# Side-chain swaps in a minibinder against a Lachnospiraceae DUF1934 protein

The target is a DUF1934 domain-containing protein from Lachnospiraceae.

Target sequence: MTKDVLINISGLQIDVNEMENNDEPIETISTGNYFFKNGKHYLLFEEVSEGVPGVTKTQIKIKGEDSLEVLKRGVSNAHMIFDTKRKNRSYYETPYGQLNLGIFTRNIKIDEKEDNINIKVEYALDVNYEPLAECTIRINVKPKGSKEFSIYEQMKF

Starting minibinder: SSSEKRELRREQLIALIRFLEQIIDPLAKRLERKMEQGDKEKAERIWKIIEQIAEILENAEEELAQ

Predicted starting complex, target first:
């Protein structure tokens, strides 16, 4: 069953320079769809970025605390695989060449609460095999427009 | 539509430029640290990565300016 949700995400953009200033991470809020199929959680939403016209359609697929996969299509195209048991390579294709992104996933945690789900991914990122950053993705998902906020009962597996 | 394809291409170039700008700074800081440490091998490898990114960035900016 597909559910309308609010999705709050931080850490999908690389920003290693701003952690010194006590600044809060940049969070985005999107409306989208959630469903559970074949043992996996799916989040489907559209993204817009400041200063970039157009949209990107994003799917996040989550298999427990084992793996999380981000697929982006549109003005941004990316396929990032976060797997706790292996380092993953993604190729960022451009008309003028490609970049090799390495993802070393340190941790995926899922915290299911009564009225929302929280997901945290901690990972190290390299570019062409050179360490770039230590990164954290945070995702919060809650039902849209319901007086009853017991998302846990609706998302229980 | 060729007009829709040209607009999508332009949007993708803008997104690419923004992404590349986000990763150049950390690499440049890392290069500076390796040069200060006297690690010539690592510094050379980082510099080559920055050079590759800069070439992609320059080509993307040139196309966008047309």
């Amino acid at each position: 069953m597909t559910k309308d949700v609010l999705i709050n995400i931080s850490g999908l953009q690389i920003d290693v320079n701003e952690m010194e200033n006590n600044d809060e991470p940049i969070e985005t809020i999107s409306t989208g769809n959630y469903f559970f199929k074949n043992g996996k959680h799916y989040l489907l939403f559209e993204e817009v970025s400041e200063g970039v016209p157009g949209v990107t359609k994003t799917q996040i697929k989550i298999k427990g605390e084992d793996s999380l996969e981000v697929l982006k299509r549109g003005v941004s195209n990316a396929h990032m695989i976060f797997d706790t048991k292996r380092k993953n390579r993604s190729y960022y294709e451009t008309p003028y060449g490609q970049l090799n992104l390495g993802i070393f996933t340190r941790n995926i945690k899922i915290d299911e609460k009564e009225d929302n789900i929280n997901i945290k991914v901690e990972y190290a990122l390299d570019v062409n095999y050179e360490p770039l950053a230590e990164c954290t993705i945070r995702i919060n998902v809650k039902p849209k427009g319901s007086k009853e906020f017991s998302i846990y009962e609706q998302m229980k597996f | 539509s060729s007009s829709e394809k040209r607009e999508l291409r332009r949007e993708q170039l803008i997104a690419l430029i923004r992404f590349l700008e986000q990763i150049i700074d950390p690499l440049a800081k890392r290069l500076e640290r390796k040069m200060e440490q006297g690690d010539k091998e690592k510094a050379e490898r980082i510099w080559k990565i920055i050079e590759q990114i800069a070439e992609i960035l320059e080509n993307a900016e040139e196309e966008l300016a047309q």

All structures here are computed, and every effect on binding is a judgment drawn from the modelled interface rather than a measurement.

## The target's Val75 loop and Leu132 strand

The first mutant, Ala15Tyr/Ile49Val, is predicted to bind better than the starting design. On the binder's first helix, Ala15 reaches only target Val75. Tyrosine keeps that contact, extends over target Ser49, Val52 and Ser76, and hydrogen-bonds to Ser76, a good match for loops that mix greasy and hydroxyl side chains. On the second helix, Val49 meets target Asn128 and Glu130 just as isoleucine did. The tyrosine is the likelier source of the gain, though it is not tested alone. Both swaps enter the running best.

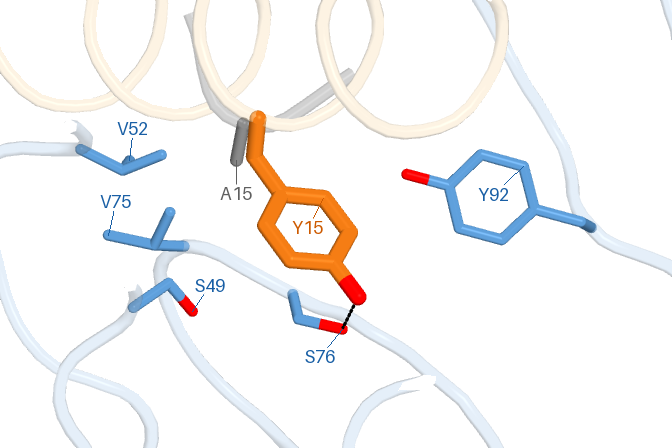
Ala15Tyr beside target Ser49, Val52, Val75, Ser76 and Tyr92, with the old side chain in gray, the new one in orange and target residues in blue. The close-ups each come from a single predicted structure, whose polar contacts are dashed; a bond that most other predictions lack is treated as absent in the text.

With Leu8Val/Leu27Trp, predicted affinity decreases sharply. In the running best, binder Leu8 lies against target Val75 and binder Leu27 against target Leu132. The mutant cannot be placed reliably on the target, so its contacts are unknown. Tryptophan may be too bulky for the leucine pairing, but the shortening at position 8 could also contribute.

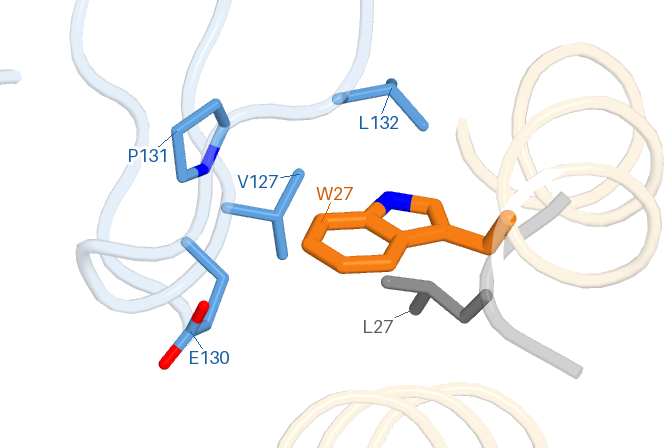
Leu27Trp with target Val127, Glu130, Pro131 and Leu132.

Gln12Glu/Ile53Phe is predicted to bind much worse. Binder Gln12 rests on target Val75 and hydrogen-bonds to the backbone of Gly74. Glutamate, which lacks the amide's hydrogen-bond donor, gives up both and bonds to target Asn77 instead. On the second helix, Ile53 only grazes target Leu99 and Val127, whereas phenylalanine presses on them and on Asn128. Binder Ile23 meanwhile loses target Leu132, suggesting that the larger ring may disturb neighboring packing.

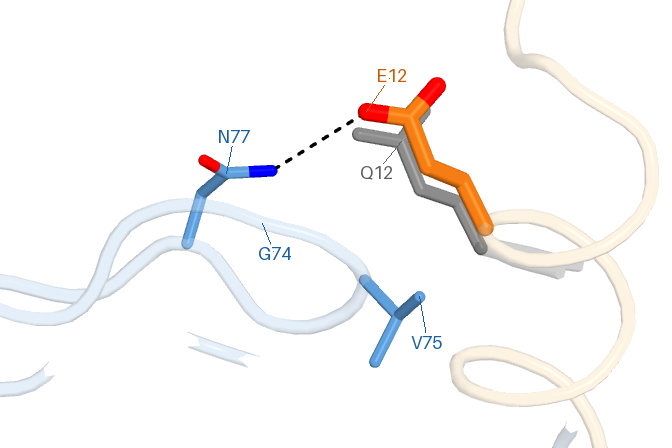
Gln12Glu with target Gly74, Val75 and Asn77.

## The surface around target Tyr92 and Leu99, and its flanking loops

The modelled interaction gets far weaker with Leu8Trp/Glu11Thr/Leu20Gln/Ile56Leu, and no dependable binding arrangement emerges. Binder Leu8 and Glu11 ordinarily touch target Val75 and Pro53, respectively. Binder Ile56 spans target Thr94, Tyr96, Gly97 and Leu99, and Leu20 sits at the edge of Leu99. Reshaping the isoleucine or putting a polar amide near that hydrophobic patch could each be costly, but their effects cannot be separated from the other swaps.

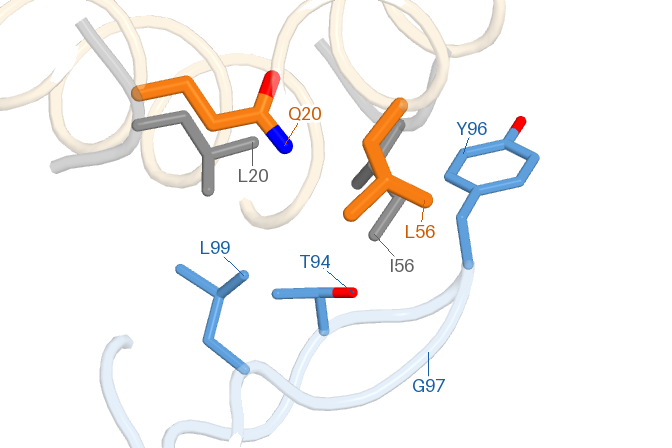
Ile56Leu and Leu20Gln with target Thr94, Tyr96, Gly97 and Leu99.

Glu11Ile/Phe19Tyr is predicted to be harmful. Isoleucine at binder position 11 keeps target Pro53 and adds Val75, although binder Leu8 loses its own contact with Val75. Binder Phe19 bridges target Ile14 and Tyr92, while tyrosine retains only Tyr92. The added hydroxyl may be poorly suited to this largely nonpolar spot.

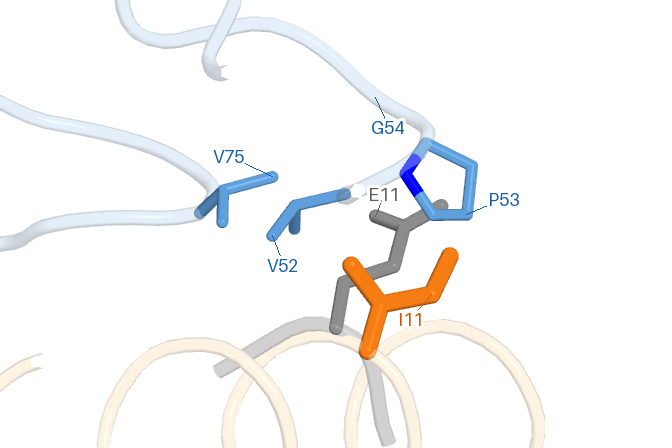
Glu11Ile with target Val52, Pro53, Gly54 and Val75.

For Arg18Lys/Leu20Tyr, the decrease in predicted affinity is large. Binder Arg18 lies along target Gly51 and hydrogen-bonds to its backbone; lysine bonds to the backbone of Glu50 instead. Tyr20 reaches target Tyr92 and Leu99 more fully than leucine did, but binder Ile56 loses target Thr94 and binder Val49 loses target Glu130. One reading is that the ring nudges the second helix out of position.

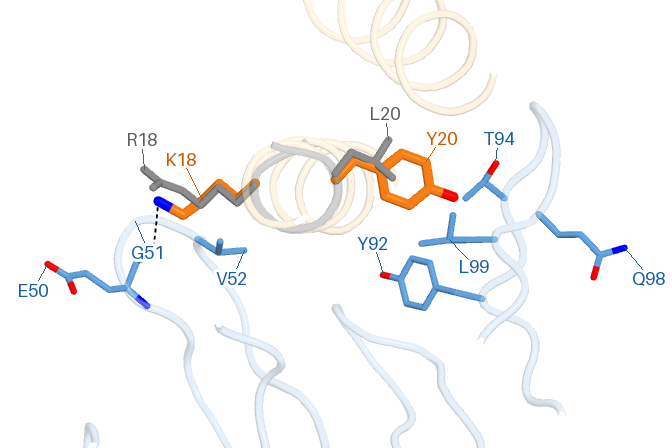
Arg18Lys and Leu20Tyr with target Glu50, Gly51, Val52, Tyr92, Thr94, Gln98 and Leu99.

Tyr15Ser/Leu27His is predicted to bind far worse than the running best. Serine at binder position 15 has a hydroxyl but lacks the reach of tyrosine: it touches only target Val75, and the hydrogen bond to Ser76 disappears. His27 still meets target Leu132, now with a polar ring in place of an aliphatic side chain. Both swaps plausibly cost hydrophobic burial.

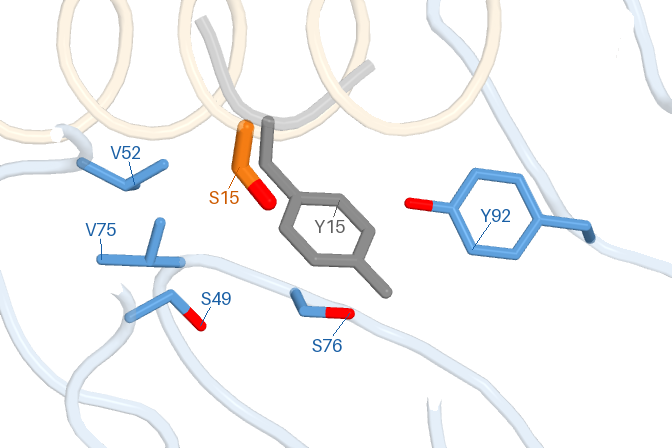
Tyr15Ser with target Ser49, Val52, Val75, Ser76 and Tyr92.

Phe19Met/Asn59Asp is predicted to be harmless, with no clear gain. Binder Met19 keeps target Tyr92 and loses target Ile14, which binder Ile23 now picks up. Asp59 lies against target Tyr96 as asparagine did. Tyrosine at position 19 also lost Ile14, so the difference may lie in methionine being flexible and nonpolar, or in the accompanying swaps. Neither change is kept.

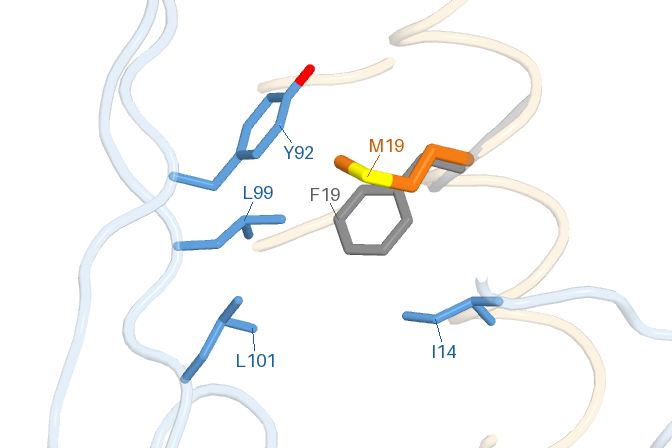
Phe19Met with target Ile14, Tyr92, Leu99 and Leu101.

With Tyr15Arg/Leu20Met/Pro26Ile/Ile53Tyr, the modelled interaction becomes much weaker. Binder Arg15 hydrogen-bonds to target Ser49 but abandons the ring's broad coverage of the loops, and neighboring binder Ile14 loses target Val52 and Pro53. Met20 settles on target Leu99, and Tyr53 on Leu99 and Val127. Ile26 keeps target Leu132 but not proline's contact with Val16. The result fits a need for tyrosine at 15, and again shows that closer contact around Leu99 is no guarantee of a predicted gain.

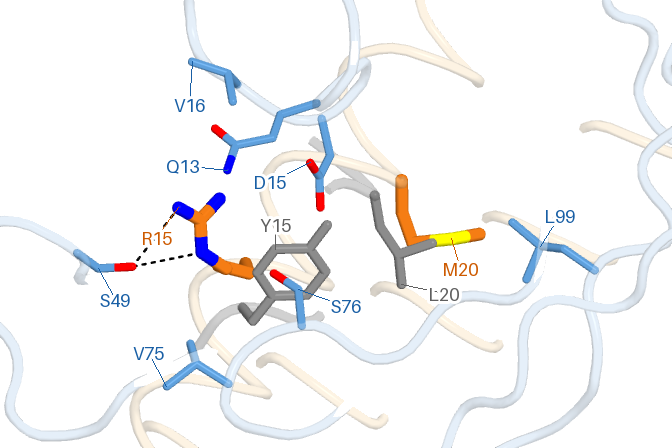
Tyr15Arg and Leu20Met with target Gln13, Asp15, Val16, Ser49, Val75, Ser76 and Leu99.

Leu16Glu/Leu20Lys/Ile56Thr/Glu63Ile is predicted to be very harmful, and its position on the target is uncertain. In the running best, binder Leu16 covers target Tyr92 and Thr94, with Leu20 and Ile56 near target Leu99. The mutant puts charged or polar groups at each of these hydrophobic positions, where shedding water is probably expensive. Isoleucine also cannot reproduce the hydrogen bond from binder Glu63 to target Tyr96.

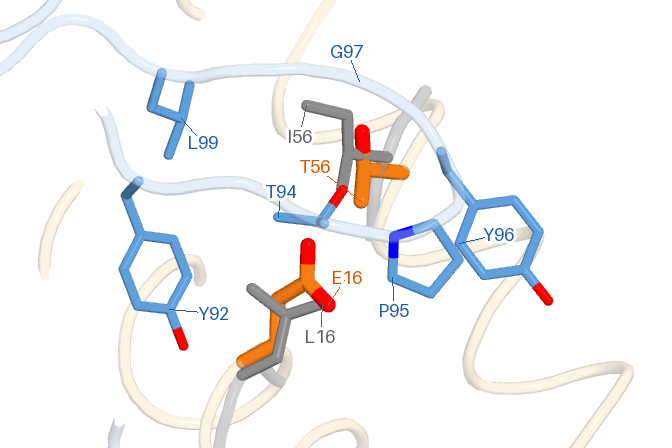
Ile56Thr and Leu16Glu, laid onto the earlier design's pose, with target Tyr92, Thr94, Pro95, Tyr96, Gly97 and Leu99.

## The rim near target Gly74, Tyr96 and Glu130

Leu8Phe/Ile46Met is predicted to bind worse. Binder Phe8 adds target Gly74 to the existing Val75 contact, and Met46 touches target Glu130 as isoleucine did. Elsewhere, binder Pro26 loses target Leu132, binder Lys29 loses its salt bridge to target Glu20, and binder Arg30 shifts from target Pro131 to Leu132. The contacts at the swapped positions do not explain the decline, though these more distant changes might.

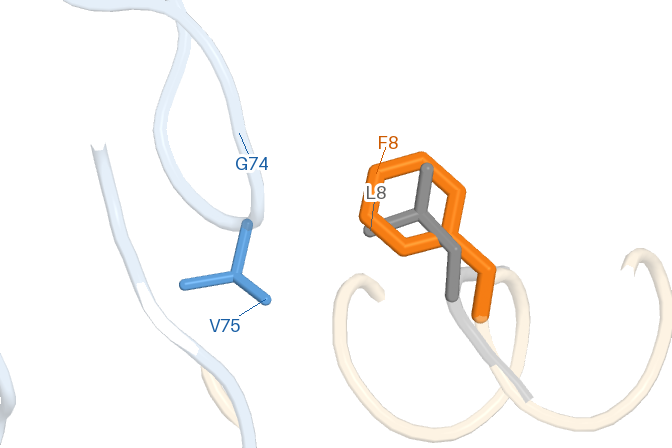
Leu8Phe with target Gly74 and Val75.

Predicted affinity increases with Arg30Lys/Glu63Asp. Binder Lys30 preserves the salt bridge to target Glu130 and hydrogen-bonds to the backbone of Pro131, where arginine only made a packing contact. Asp63 keeps both the contact and the hydrogen bond with target Tyr96, and binder Leu13 and Leu16 now reach that ring too. The shorter acid may let the binder sit closer around Tyr96, although either swap could be responsible. Both are carried into the running best.

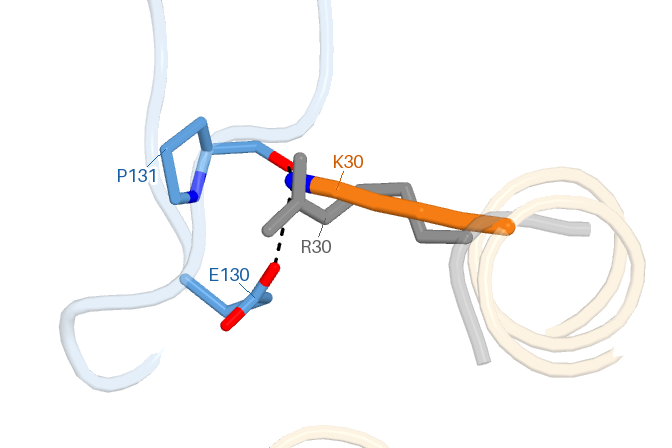
Arg30Lys with target Glu130 and Pro131.

## The target's Val16–Glu20 helix and the interface periphery

Lys5Val/Glu11Ala/Pro26Ile/Ile46Ala is predicted to be helpful. Binder Ile26 retains proline's contacts with target Val16 and Leu132 and adds Met19. It also restores a backbone hydrogen-bond donor, which should favor a regular first helix. Ala11 still meets target Pro53 and Val75, Ala46 only brushes target Glu130, and position 5 makes no consistent contact before or after. Binder Lys30 trades its Glu130 salt bridge for contact with target Leu132.

Ile26 is an appealing explanation, but it also appeared in a mutant predicted to bind much worse, so any benefit depends on its companions. This whole set of swaps joins the running best.

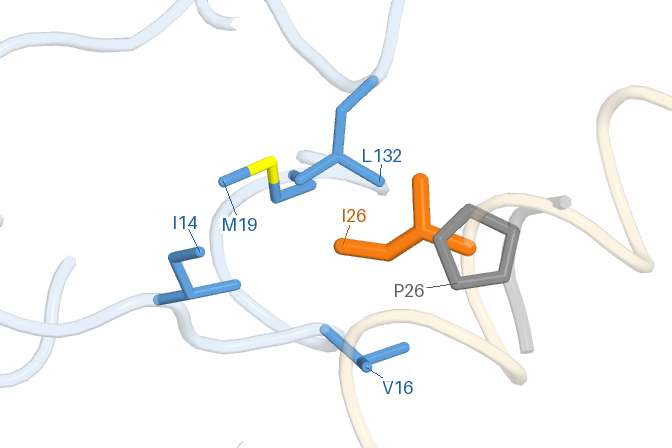
Pro26Ile with target Ile14, Val16, Met19 and Leu132.

Ser2Tyr/Asn59Leu leaves predicted affinity about the same. Binder position 2 stays clear of the target, and Leu59 rests on target Tyr96 as asparagine did. Together with the earlier aspartate, this suggests that position 59 accepts quite different chemistries. The running best is unchanged.

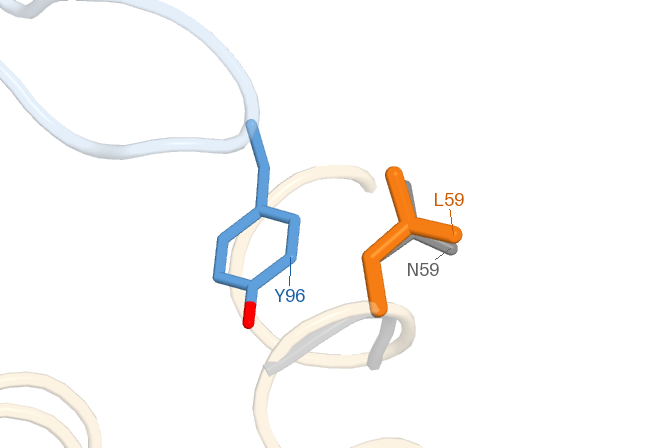
Asn59Leu with target Tyr96.

The modelled interaction is essentially unchanged by Ser2Tyr/Lys29Arg. Binder Tyr2 again finds no partner. Arg29 reproduces lysine's contact and salt bridge with target Glu20, as expected for an exchange of long, positive side chains. The swaps are not retained.

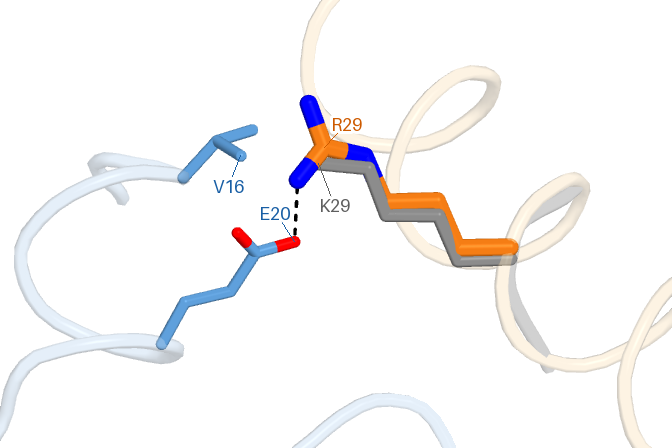
Lys29Arg with target Val16 and Glu20.

Leu13Phe/Phe19His/Asp25Thr/Ile26Gln is predicted to bind far worse, with no trustworthy model of the complex. In the running best, binder Leu13 touches target Tyr96, and binder Asp25 lies at the fringe of target Val16. Binder Phe19 covers target Ile14 and Tyr92, and Ile26 covers target Val16, Met19 and Leu132. Making both of these hydrophobic anchors polar is a plausible cause, though an unproven one.

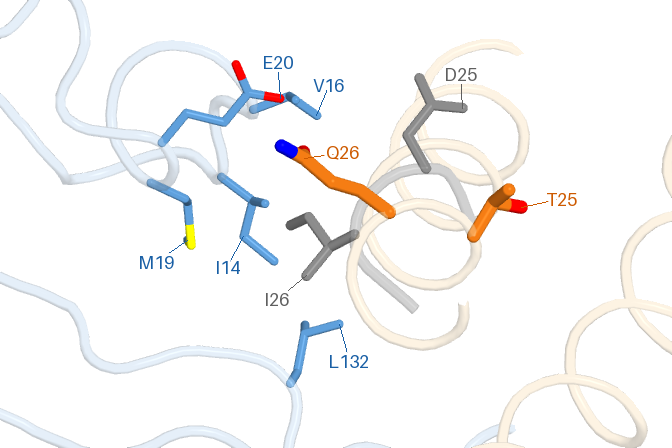
Ile26Gln and Asp25Thr, laid onto the earlier design's pose, with target Ile14, Val16, Met19, Glu20 and Leu132.

Ser2Tyr/Lys40Tyr is predicted to bind about as well as the running best. Neither binder position engages the target persistently, with the old side chains or the new. The added rings apparently have no target surface to cover, and they are not kept.

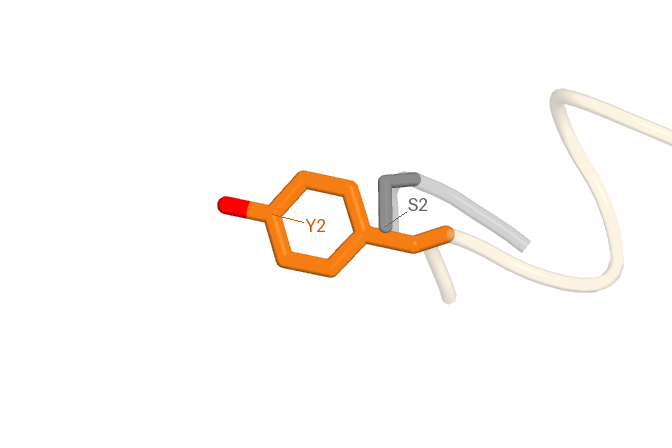
Ser2Tyr, with no target residue close enough to be drawn.

For Leu8Tyr/Lys29His, predicted affinity holds roughly level. Binder Tyr8 leaves target Val75 to lie against Gly74 and hydrogen-bond to its backbone. His29 loses both the contact and the salt bridge with target Glu20. The new bond may offset the lost one, or both may matter little. The running best stands.

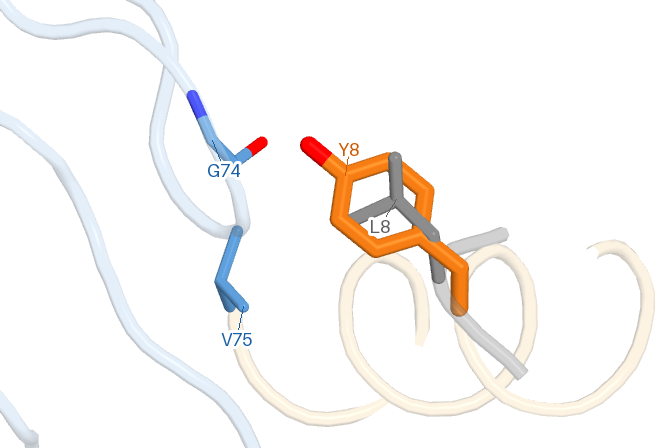
Leu8Tyr with target Gly74 and Val75.

## The resulting complex

The best design overall carries Lys5Val/Glu11Ala/Ala15Tyr/Pro26Ile/Arg30Lys/Ile46Ala/Ile49Val/Glu63Asp. It is predicted to bind far better than the starting design, and its interface is modelled with confidence.

Best design: SSSEVRELRRAQLIYLIRFLEQIIDILAKKLERKMEQGDKEKAERAWKVIEQIAEILENAEEDLAQ

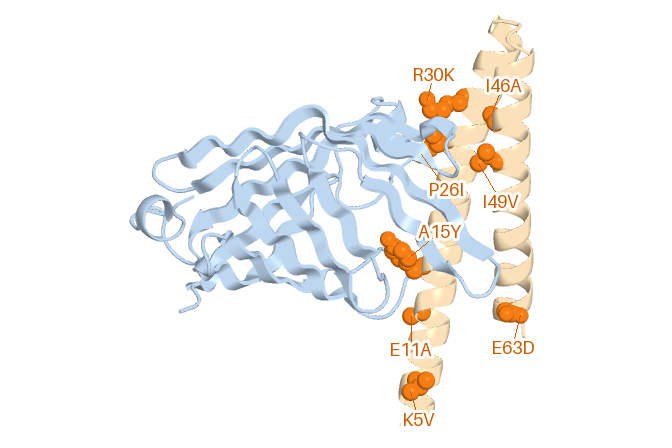
The whole final complex, with the target in pale blue, the binder in pale orange and side chains that differ from the start as orange spheres.

## What the predictions favor

Because swaps always come in groups, these preferences are inferred from patterns across mutants.

The first helix supplies most of the interface. The predictions favor tyrosine at binder position 15, covering the target's Ser49 and Val75 loops and bonding to Ser76, with Gln12 bonding to the Gly74 backbone and a small alanine at 11. Further along, they favor nonpolar side chains: Leu16 by target Thr94 and Tyr96, phenylalanine or methionine at 19 against target Tyr92, isoleucine at 26 between target Val16, Met19 and Leu132, and Leu27 on Leu132.

On the second helix, they favor Ile56 across target Tyr96, Gly97 and Leu99, and aspartate at 63 to hydrogen-bond with Tyr96. Lysine is favored at binder position 30, although in the best design the salt bridge to target Glu130 comes from binder Lys34. Positions 2, 29, 40 and 59 appear permissive.

The predictions disfavor polar or charged replacements for the hydrophobic anchors, loss of Tyr15, and rings at binder positions 20, 27 or 53. Every mutant that replaces Leu20 is predicted to bind much worse, even though that leucine touches the target only lightly. Around target Leu99, they favor keeping the existing aliphatic side chains over adding bulk to gain contact.